# Side-chain swaps in a minibinder against a thioredoxin domain

The target was a thioredoxin domain-containing protein from Kickxellaceae.

Target sequence: MKTLYALFATVLATAASAYTVLDATSFSSETQSGKWLVKYYSPTCPWSKRFAPVWEKVYTDLQDQLAPKDVFFGEVDCKAYRALCDTADIDGYPTVVFYDEGVNKGEVPGGQTYEVLANFAQGL

Starting binder: DLEERLKDLMERVEKQFEEMEEKGYALEDIKELFQENKNEYKKIEKEIKKTGGETPETLELFQDFKDLAMTLNKFVRKQ

Modelled complex:
Amino acid sequence: MKTLYALFATVLATAASAYTVLDATSFSSETQSGKWLVKYYSPTCPWSKRFAPVWEKVYTDLQDQLAPKDVFFGEVDCKAYRALCDTADIDGYPTVVFYDEGVNKGEVPGGQTYEVLANFAQGL
Amino acid sequence: DLEERLKDLMERVEKQFEEMEEKGYALEDIKELFQENKNEYKKIEKEIKKTGGETPETLELFQDFKDLAMTLNKFVRKQ
């Protein structure tokens, strides 16, 4: 038998999002090391929609400075992955939670503004 | 049509929240506005359950409203 398998992997360029999109399969493996700021959101919540550009700007401004220090940014879609949000005890959207080496350290206080988030992230 | 009424309620809630951001509503106005929406939601939910009209679409809308209510309650608690 001479079955020639051409493994043609069409790698669709998965443009790495500006921050990590976390789902049920990747959450634990990604967040168990380093320091993570995780945005929990719902795409149908008006406050989540308004927060998105703030989150993007924090990431864009700080990622180059913070990634070498093992500080990372991620997001969870709570409409798609509700169990992750239930486990995190999310009580509203959006909510930013800090994870230190996989340990849930709680919601970032006042983490709805650029200044608070940027200062918090830089102090890690 | 109960599903249509629920969709209209959700659109109205989203529009109201956009107006609150633009106009800077006071906390008490936010509470009152939300209570009116919640009362209408409960009526629609009761009628849908009574008539057996729960569909994947209406169940999704129920959850969306619950998420908004949860978020607003958190906002009120932090004031």

All structures and outcomes were computed from models of the binding interface, not measured.

## Trial 1: F17W+M70D

Binder Phe17 rested on target Pro46 and Trp47, and binder Met70 on target Asp91, Gly92 and Tyr93. The variant ranked far lower than the starting design and could not be placed reliably. A negative charge beside target Asp91, or extra bulk at position 17, may have been responsible.

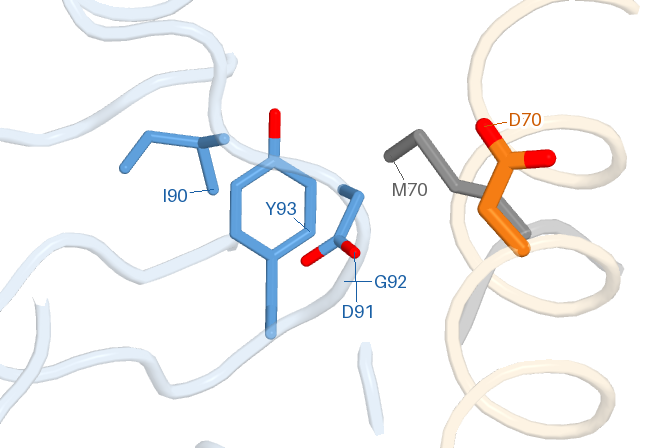
M70D near target Asp91, Gly92 and Tyr93, with the old side chain gray, the new one orange and target residues blue. In every panel, a dashed line is a polar contact in that particular model; a bond that most other predictions lack is treated as absent in the text.

## Trial 2: L72K+K74R

Binder Leu72 touched target Trp47, while Lys74 formed salt bridges with target Asp91 and Glu107 and a hydrogen bond to Thr95. Predicted binding was greatly reduced, leaving no dependable model of the complex. Replacing a hydrophobic partner of the tryptophan with a charge seemed the likelier cause.

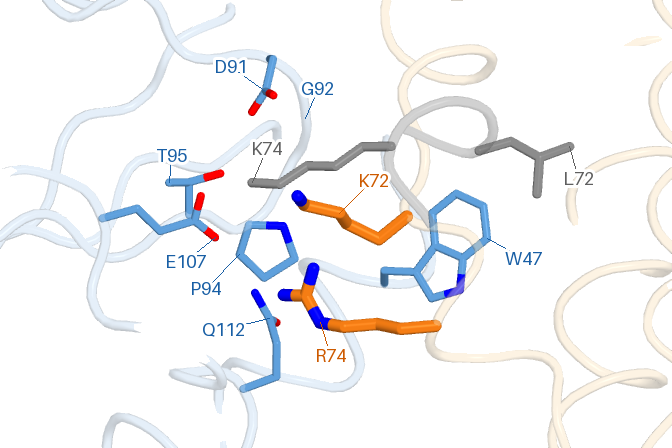
L72K+K74R overlaid on the earlier pose, near target Trp47, Asp91 and Glu107.

## Trial 3: L68M+T71A

Binder Leu68 contacted target Cys45 and Pro46; Thr71 touched target Trp47 and hydrogen-bonded to the Tyr93 backbone. Predicted binding was essentially unchanged, and the starting design remained the incumbent. Met68 still reached target Pro46, and Ala71 lay against target Trp47 and Tyr93, perhaps offsetting the lost hydrogen bond.

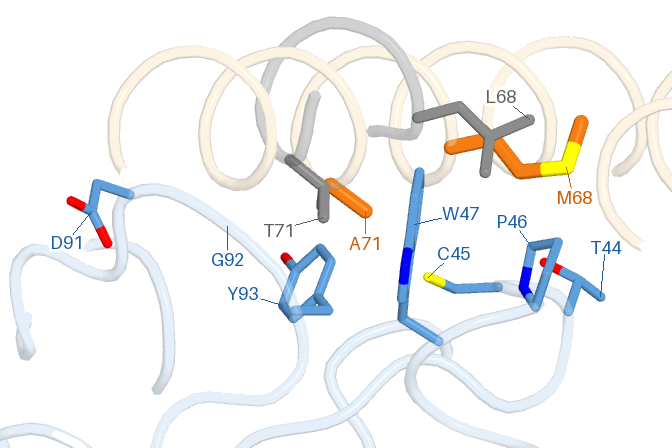
L68M+T71A beside target Cys45, Pro46, Trp47 and Tyr93.

## Trial 4: E21L+E22D+F75Q

Binder Glu21 formed a salt bridge with target Arg50, whereas Glu22 and Phe75 made no consistent contact. The variant ranked far higher and became the incumbent. Leu21 packed against target Trp47 and Arg50, Asp22 took over the salt bridge, and Gln75 also reached the tryptophan. Covering that ring while preserving the charge pair probably helped, although no swap was tested alone.

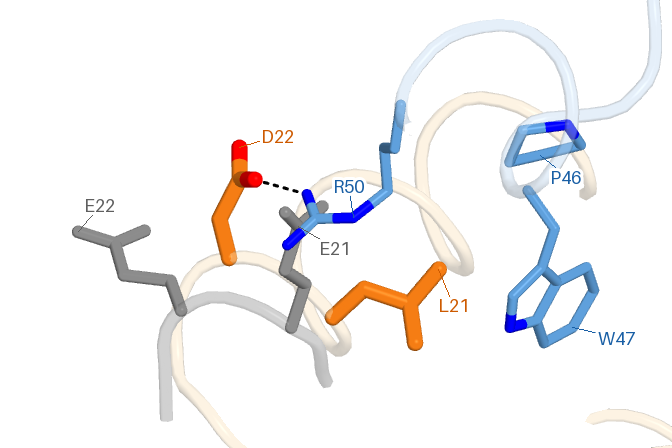
E21L+E22D beside target Pro46, Trp47 and Arg50.

## Trial 5: D22E+M70F

Binder Asp22 paired with target Arg50, and Met70 lay along target Asp91 to Tyr93. Together the swaps were expected to hurt substantially. Glu22 only grazed the arginine, while Phe70 kept methionine's neighbors. The lost salt bridge or a poorly fitting rigid ring could explain the drop.

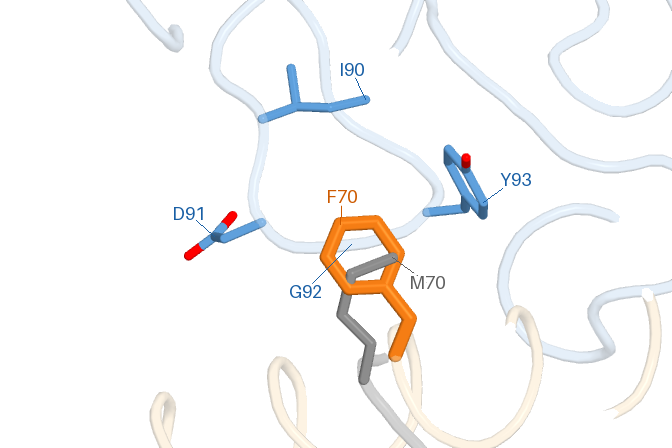
M70F against target Asp91, Gly92 and Tyr93.

## Trial 6: E18D+T71S

Binder Glu18 touched target Pro46 and paired with Lys49; binder Thr71 met target Cys45, Trp47 and Tyr93. Predicted binding was improved, and both swaps were kept. Asp18 formed salt bridges with target Lys49 and Arg50, plus a backbone hydrogen bond to the latter. Ser71 retained the hydrogen bond to the target's Tyr93 backbone. Engaging both basic residues, or relieving crowding at position 71, may have contributed.

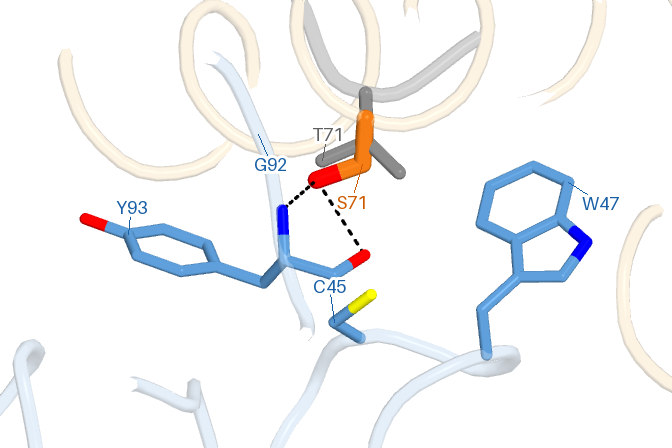
T71S among target Cys45, Trp47, Gly92 and Tyr93.

## Trial 7: L21F+Q63V

Binder Leu21 sat against target Pro46, Trp47 and Arg50, and Gln63 against target Arg82. This pair ranked lower than the incumbent. Phe21 found no additional partner, Val63 scarcely reached the arginine, and binder Lys78 lost its salt bridge to target Glu107. The larger ring apparently did not make up for those losses.

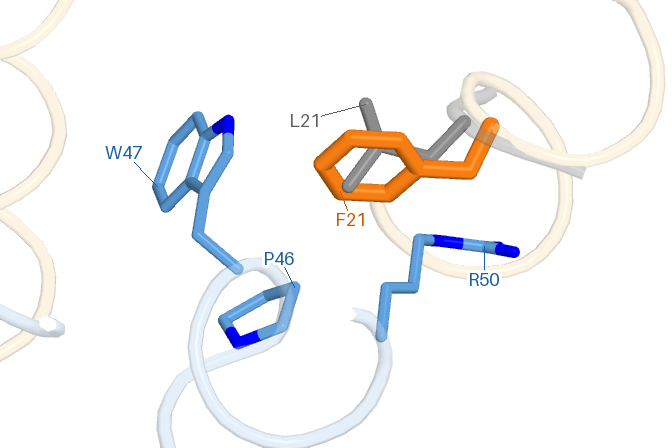
L21F next to target Pro46, Trp47 and Arg50.

## Trial 8: F17V+Q63N

Binder Phe17 contacted target Pro46 and Trp47, while Gln63 leaned on target Arg82. The variant ranked higher and replaced the incumbent. Both smaller residues kept those partners, and binder Asp18 gained contact with target Pro46. Less bulk may have let the helices settle better, though the contacts changed little.

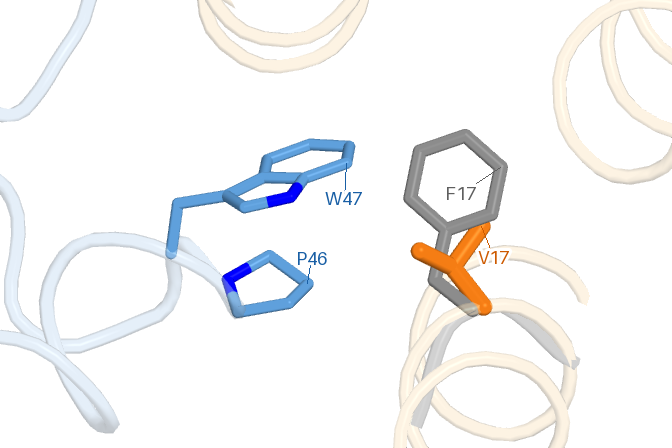
F17V beside target Pro46 and Trp47.

## Trial 9: Y41F+K78Q

Binder Tyr41 had no lasting target contact, and Lys78 only brushed target Glu107, Gly110 and Gln112. The ranking hardly moved, so the incumbent stayed. Phe41 remained unengaged, while Gln78 hydrogen-bonded to target Glu107 and Gln112. Such peripheral bonds may offer little over bonds to water.

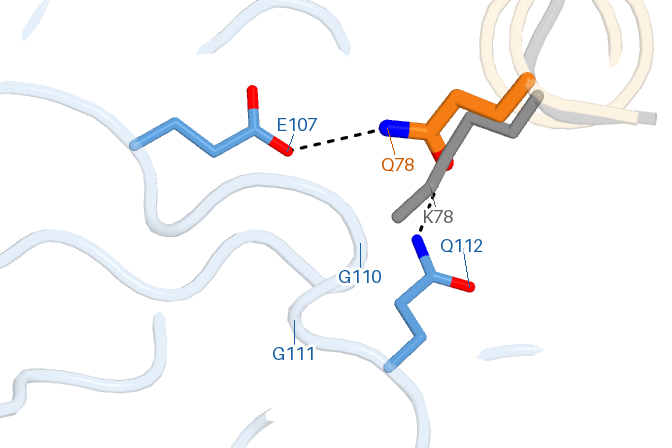
K78Q near target Glu107, Gly110 and Gln112.

## Trial 10: D67L+L68R

Binder Asp67 paired with target Arg82 and touched Tyr93; binder Leu68 rested on target Pro46. Predicted binding was sharply reduced, and no reliable arrangement emerged. Removing a salt bridge and putting a charge against proline were both plausible causes.

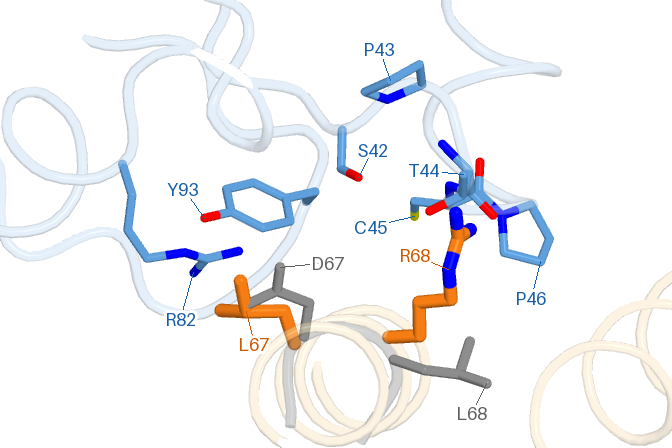
D67L+L68R overlaid on the earlier pose, near target Pro46, Arg82 and Tyr93.

## Trial 11: D18K+Q75I

Binder Asp18 bridged target Lys49 and Arg50, while Gln75 touched target Trp47 and hydrogen-bonded to target Gln112. The variant ranked far lower, with its placement uncertain. Lysine probably repelled the two basic residues, and isoleucine's side chain could not supply the hydrogen bond.

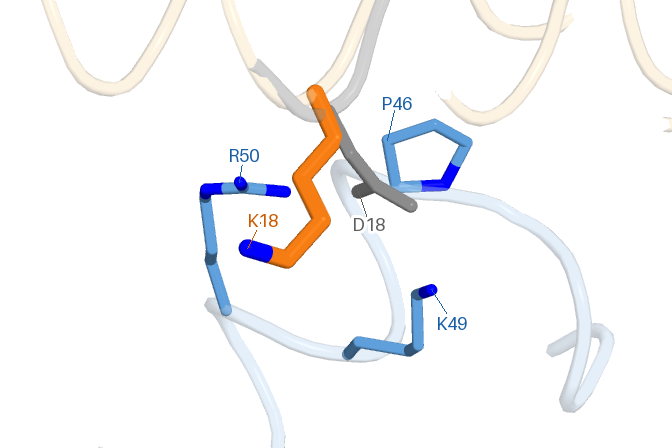
D18K overlaid on the earlier pose, near target Pro46, Lys49 and Arg50.

## Trial 12: D22E+Q75Y

Binder Asp22 paired with target Arg50, and Gln75 linked target Trp47 and Gln112. These swaps were expected to hurt considerably. Glu22 kept the salt bridge, while Tyr75 lay against target Trp47 and Pro94 without glutamine's hydrogen bond. Binder Asp18 also lost its contacts with target Pro46 and Lys49, suggesting that the larger residues disturbed the surrounding fit.

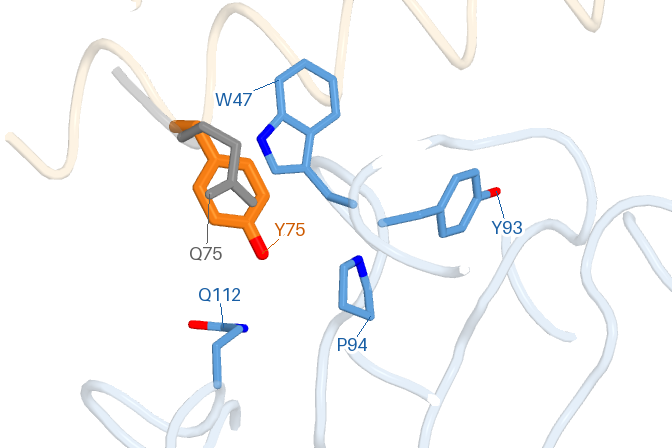
Q75Y among target Trp47, Pro94 and Gln112.

## Trial 13: S71N+Q75M

Binder Ser71 and Gln75 both touched target Trp47, and hydrogen-bonded to the target's Tyr93 backbone and Gln112, respectively. Predicted binding was much reduced. Asn71 kept its bond and added contacts with target Cys45 and Gly92; Met75 retained only the tryptophan. Crowding at 71 or the missing bond at 75 may have outweighed the added contacts.

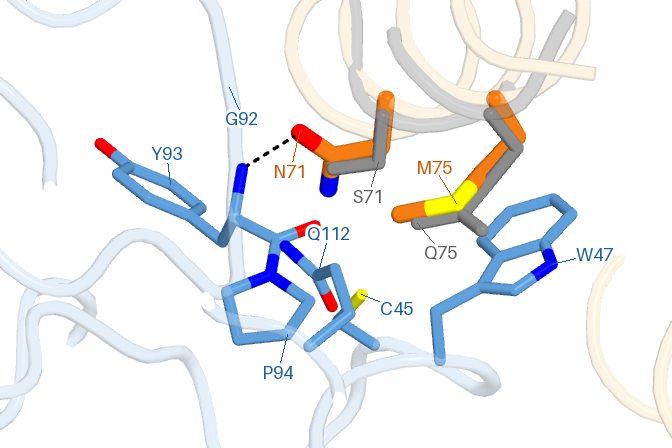
S71N+Q75M near target Cys45, Trp47, Tyr93 and Gln112.

## Trial 14: E14W+K74L

Binder Glu14 grazed target Thr44, and Lys74 formed salt bridges with target Asp91 and Glu107. The variant ranked about level and was not adopted. Trp14 touched target Pro46 and hydrogen-bonded to the Thr44 backbone, while Leu74 met target Gly92 and Tyr93. These contacts possibly balanced the lost charge pairs.

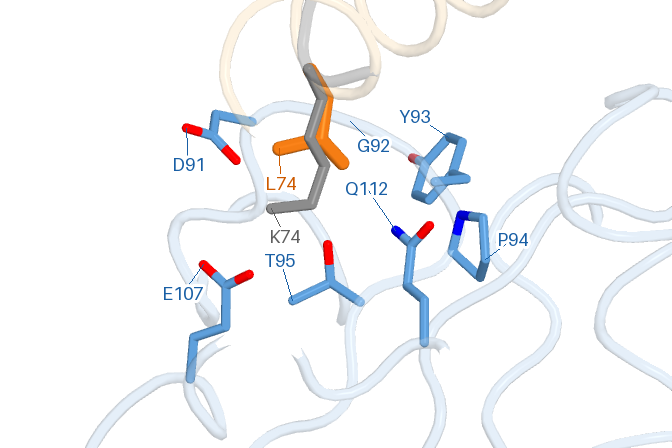
K74L beside target Asp91, Gly92, Tyr93 and Glu107.

## Trial 15: E14I+Q16E+D18A

Binder Glu14 hardly reached target Thr44, Gln16 had no regular partner, and Asp18 engaged target Pro46, Lys49 and Arg50. Predicted binding was about unchanged, and the incumbent was retained. Ala18 gave up both salt bridges, but Ile14 met target Pro46 and binder Ile30 reached target Trp47. Nonpolar packing may have compensated.

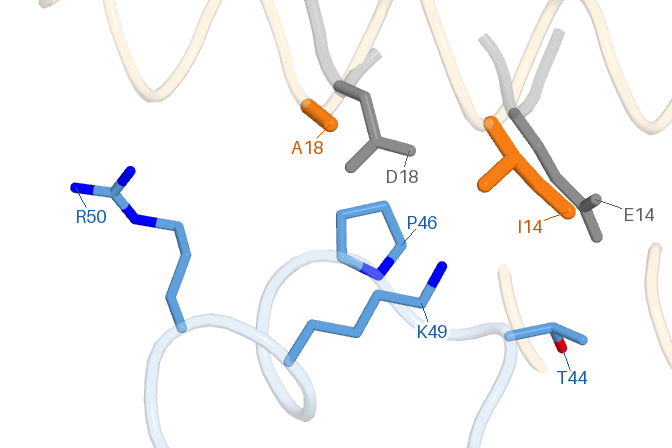
E14I+D18A near target Thr44, Pro46, Lys49 and Arg50.

## Trial 16: D18N+L27H+N63E

Binder Asp18 paired with target Lys49 and Arg50, Leu27 touched target Trp47, and Asn63 touched target Arg82. The combination ranked far lower. Glu63 gained a salt bridge to that arginine, but Asn18 and His27 made no persistent contact, and binder Val17 and Leu21 came off the tryptophan. Since alanine had been tolerated at 18, losing the hydrophobic cluster seemed the likelier explanation.

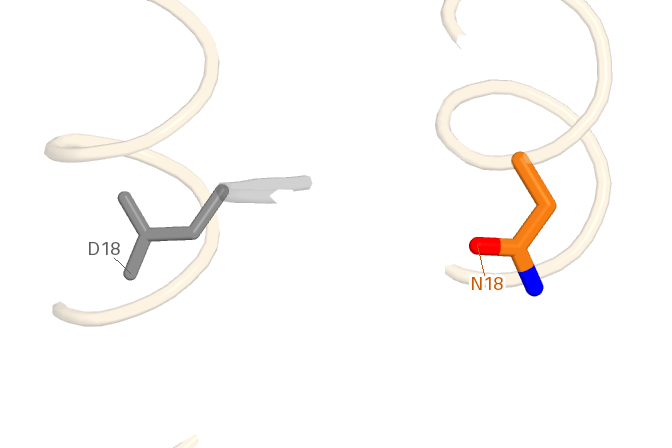
D18N with the old binder overlaid on the new pose and no target residue near enough to draw.

## Trial 17: E60T+L72K

Binder Glu60 paired with target Lys79, and Leu72 lay against target Trp47. Predicted binding was strongly reduced, and the complex could not be modelled with confidence. As in trial 2, lysine at 72 was suspect, although removing the acid at 60 may also have mattered.

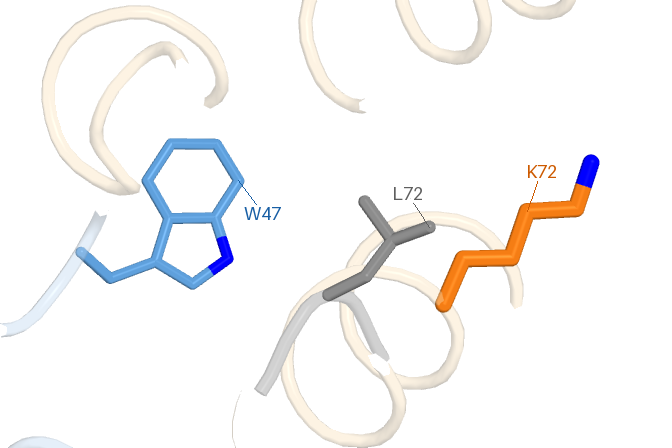
L72K beside target Trp47.

## The best design and what the target favored

The design from trial 8 was the best overall. It carried F17V+E18D+E21L+E22D+Q63N+T71S+F75Q, ranked far higher than the start and had a confidently predicted interface.

Final binder: DLEERLKDLMERVEKQVDEMLDKGYALEDIKELFQENKNEYKKIEKEIKKTGGETPETLELFNDFKDLAMSLNKQVRKQ

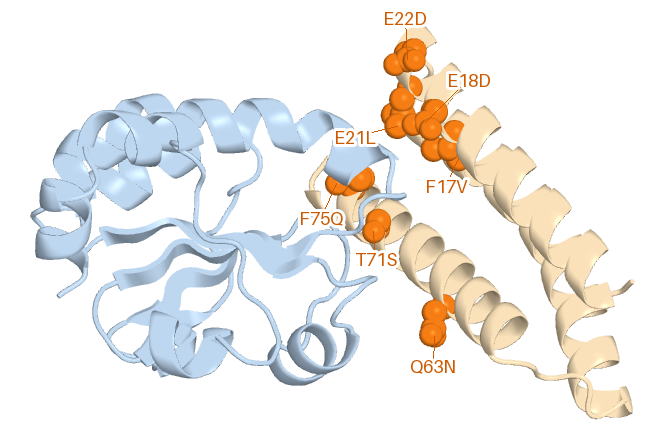
The final complex, with the target pale blue, the binder pale orange and side chains differing from the start as orange spheres.

The predictions favored a cluster of aliphatic side chains around target Pro46 and Trp47, supplied by binder Val17, Leu21, Leu27, Leu68 and Leu72. Alongside it, they favored a small residue at 71, Met70 against target Asp91 and Gly92, and Gln75, which both touched the tryptophan and hydrogen-bonded to target Gln112.

Complementary charges surrounded this core. Binder Asp18 and Asp22 faced the target's Lys49 and Arg50 patch, Glu60 and Asp64 faced target Lys79, Asp67 faced target Arg82, and Lys74 and Arg77 faced target Asp91. The salt bridges at 18 and 74 appeared replaceable when new packing accompanied their loss.

Because swaps always came in groups, individual preferences remained inferences. Within that limit, the predictions argued against positive charge at binder positions 18, 68 and 72, aspartate or phenylalanine at 70, the longer glutamate at 22, and hydrophobic or aromatic replacements for Gln75.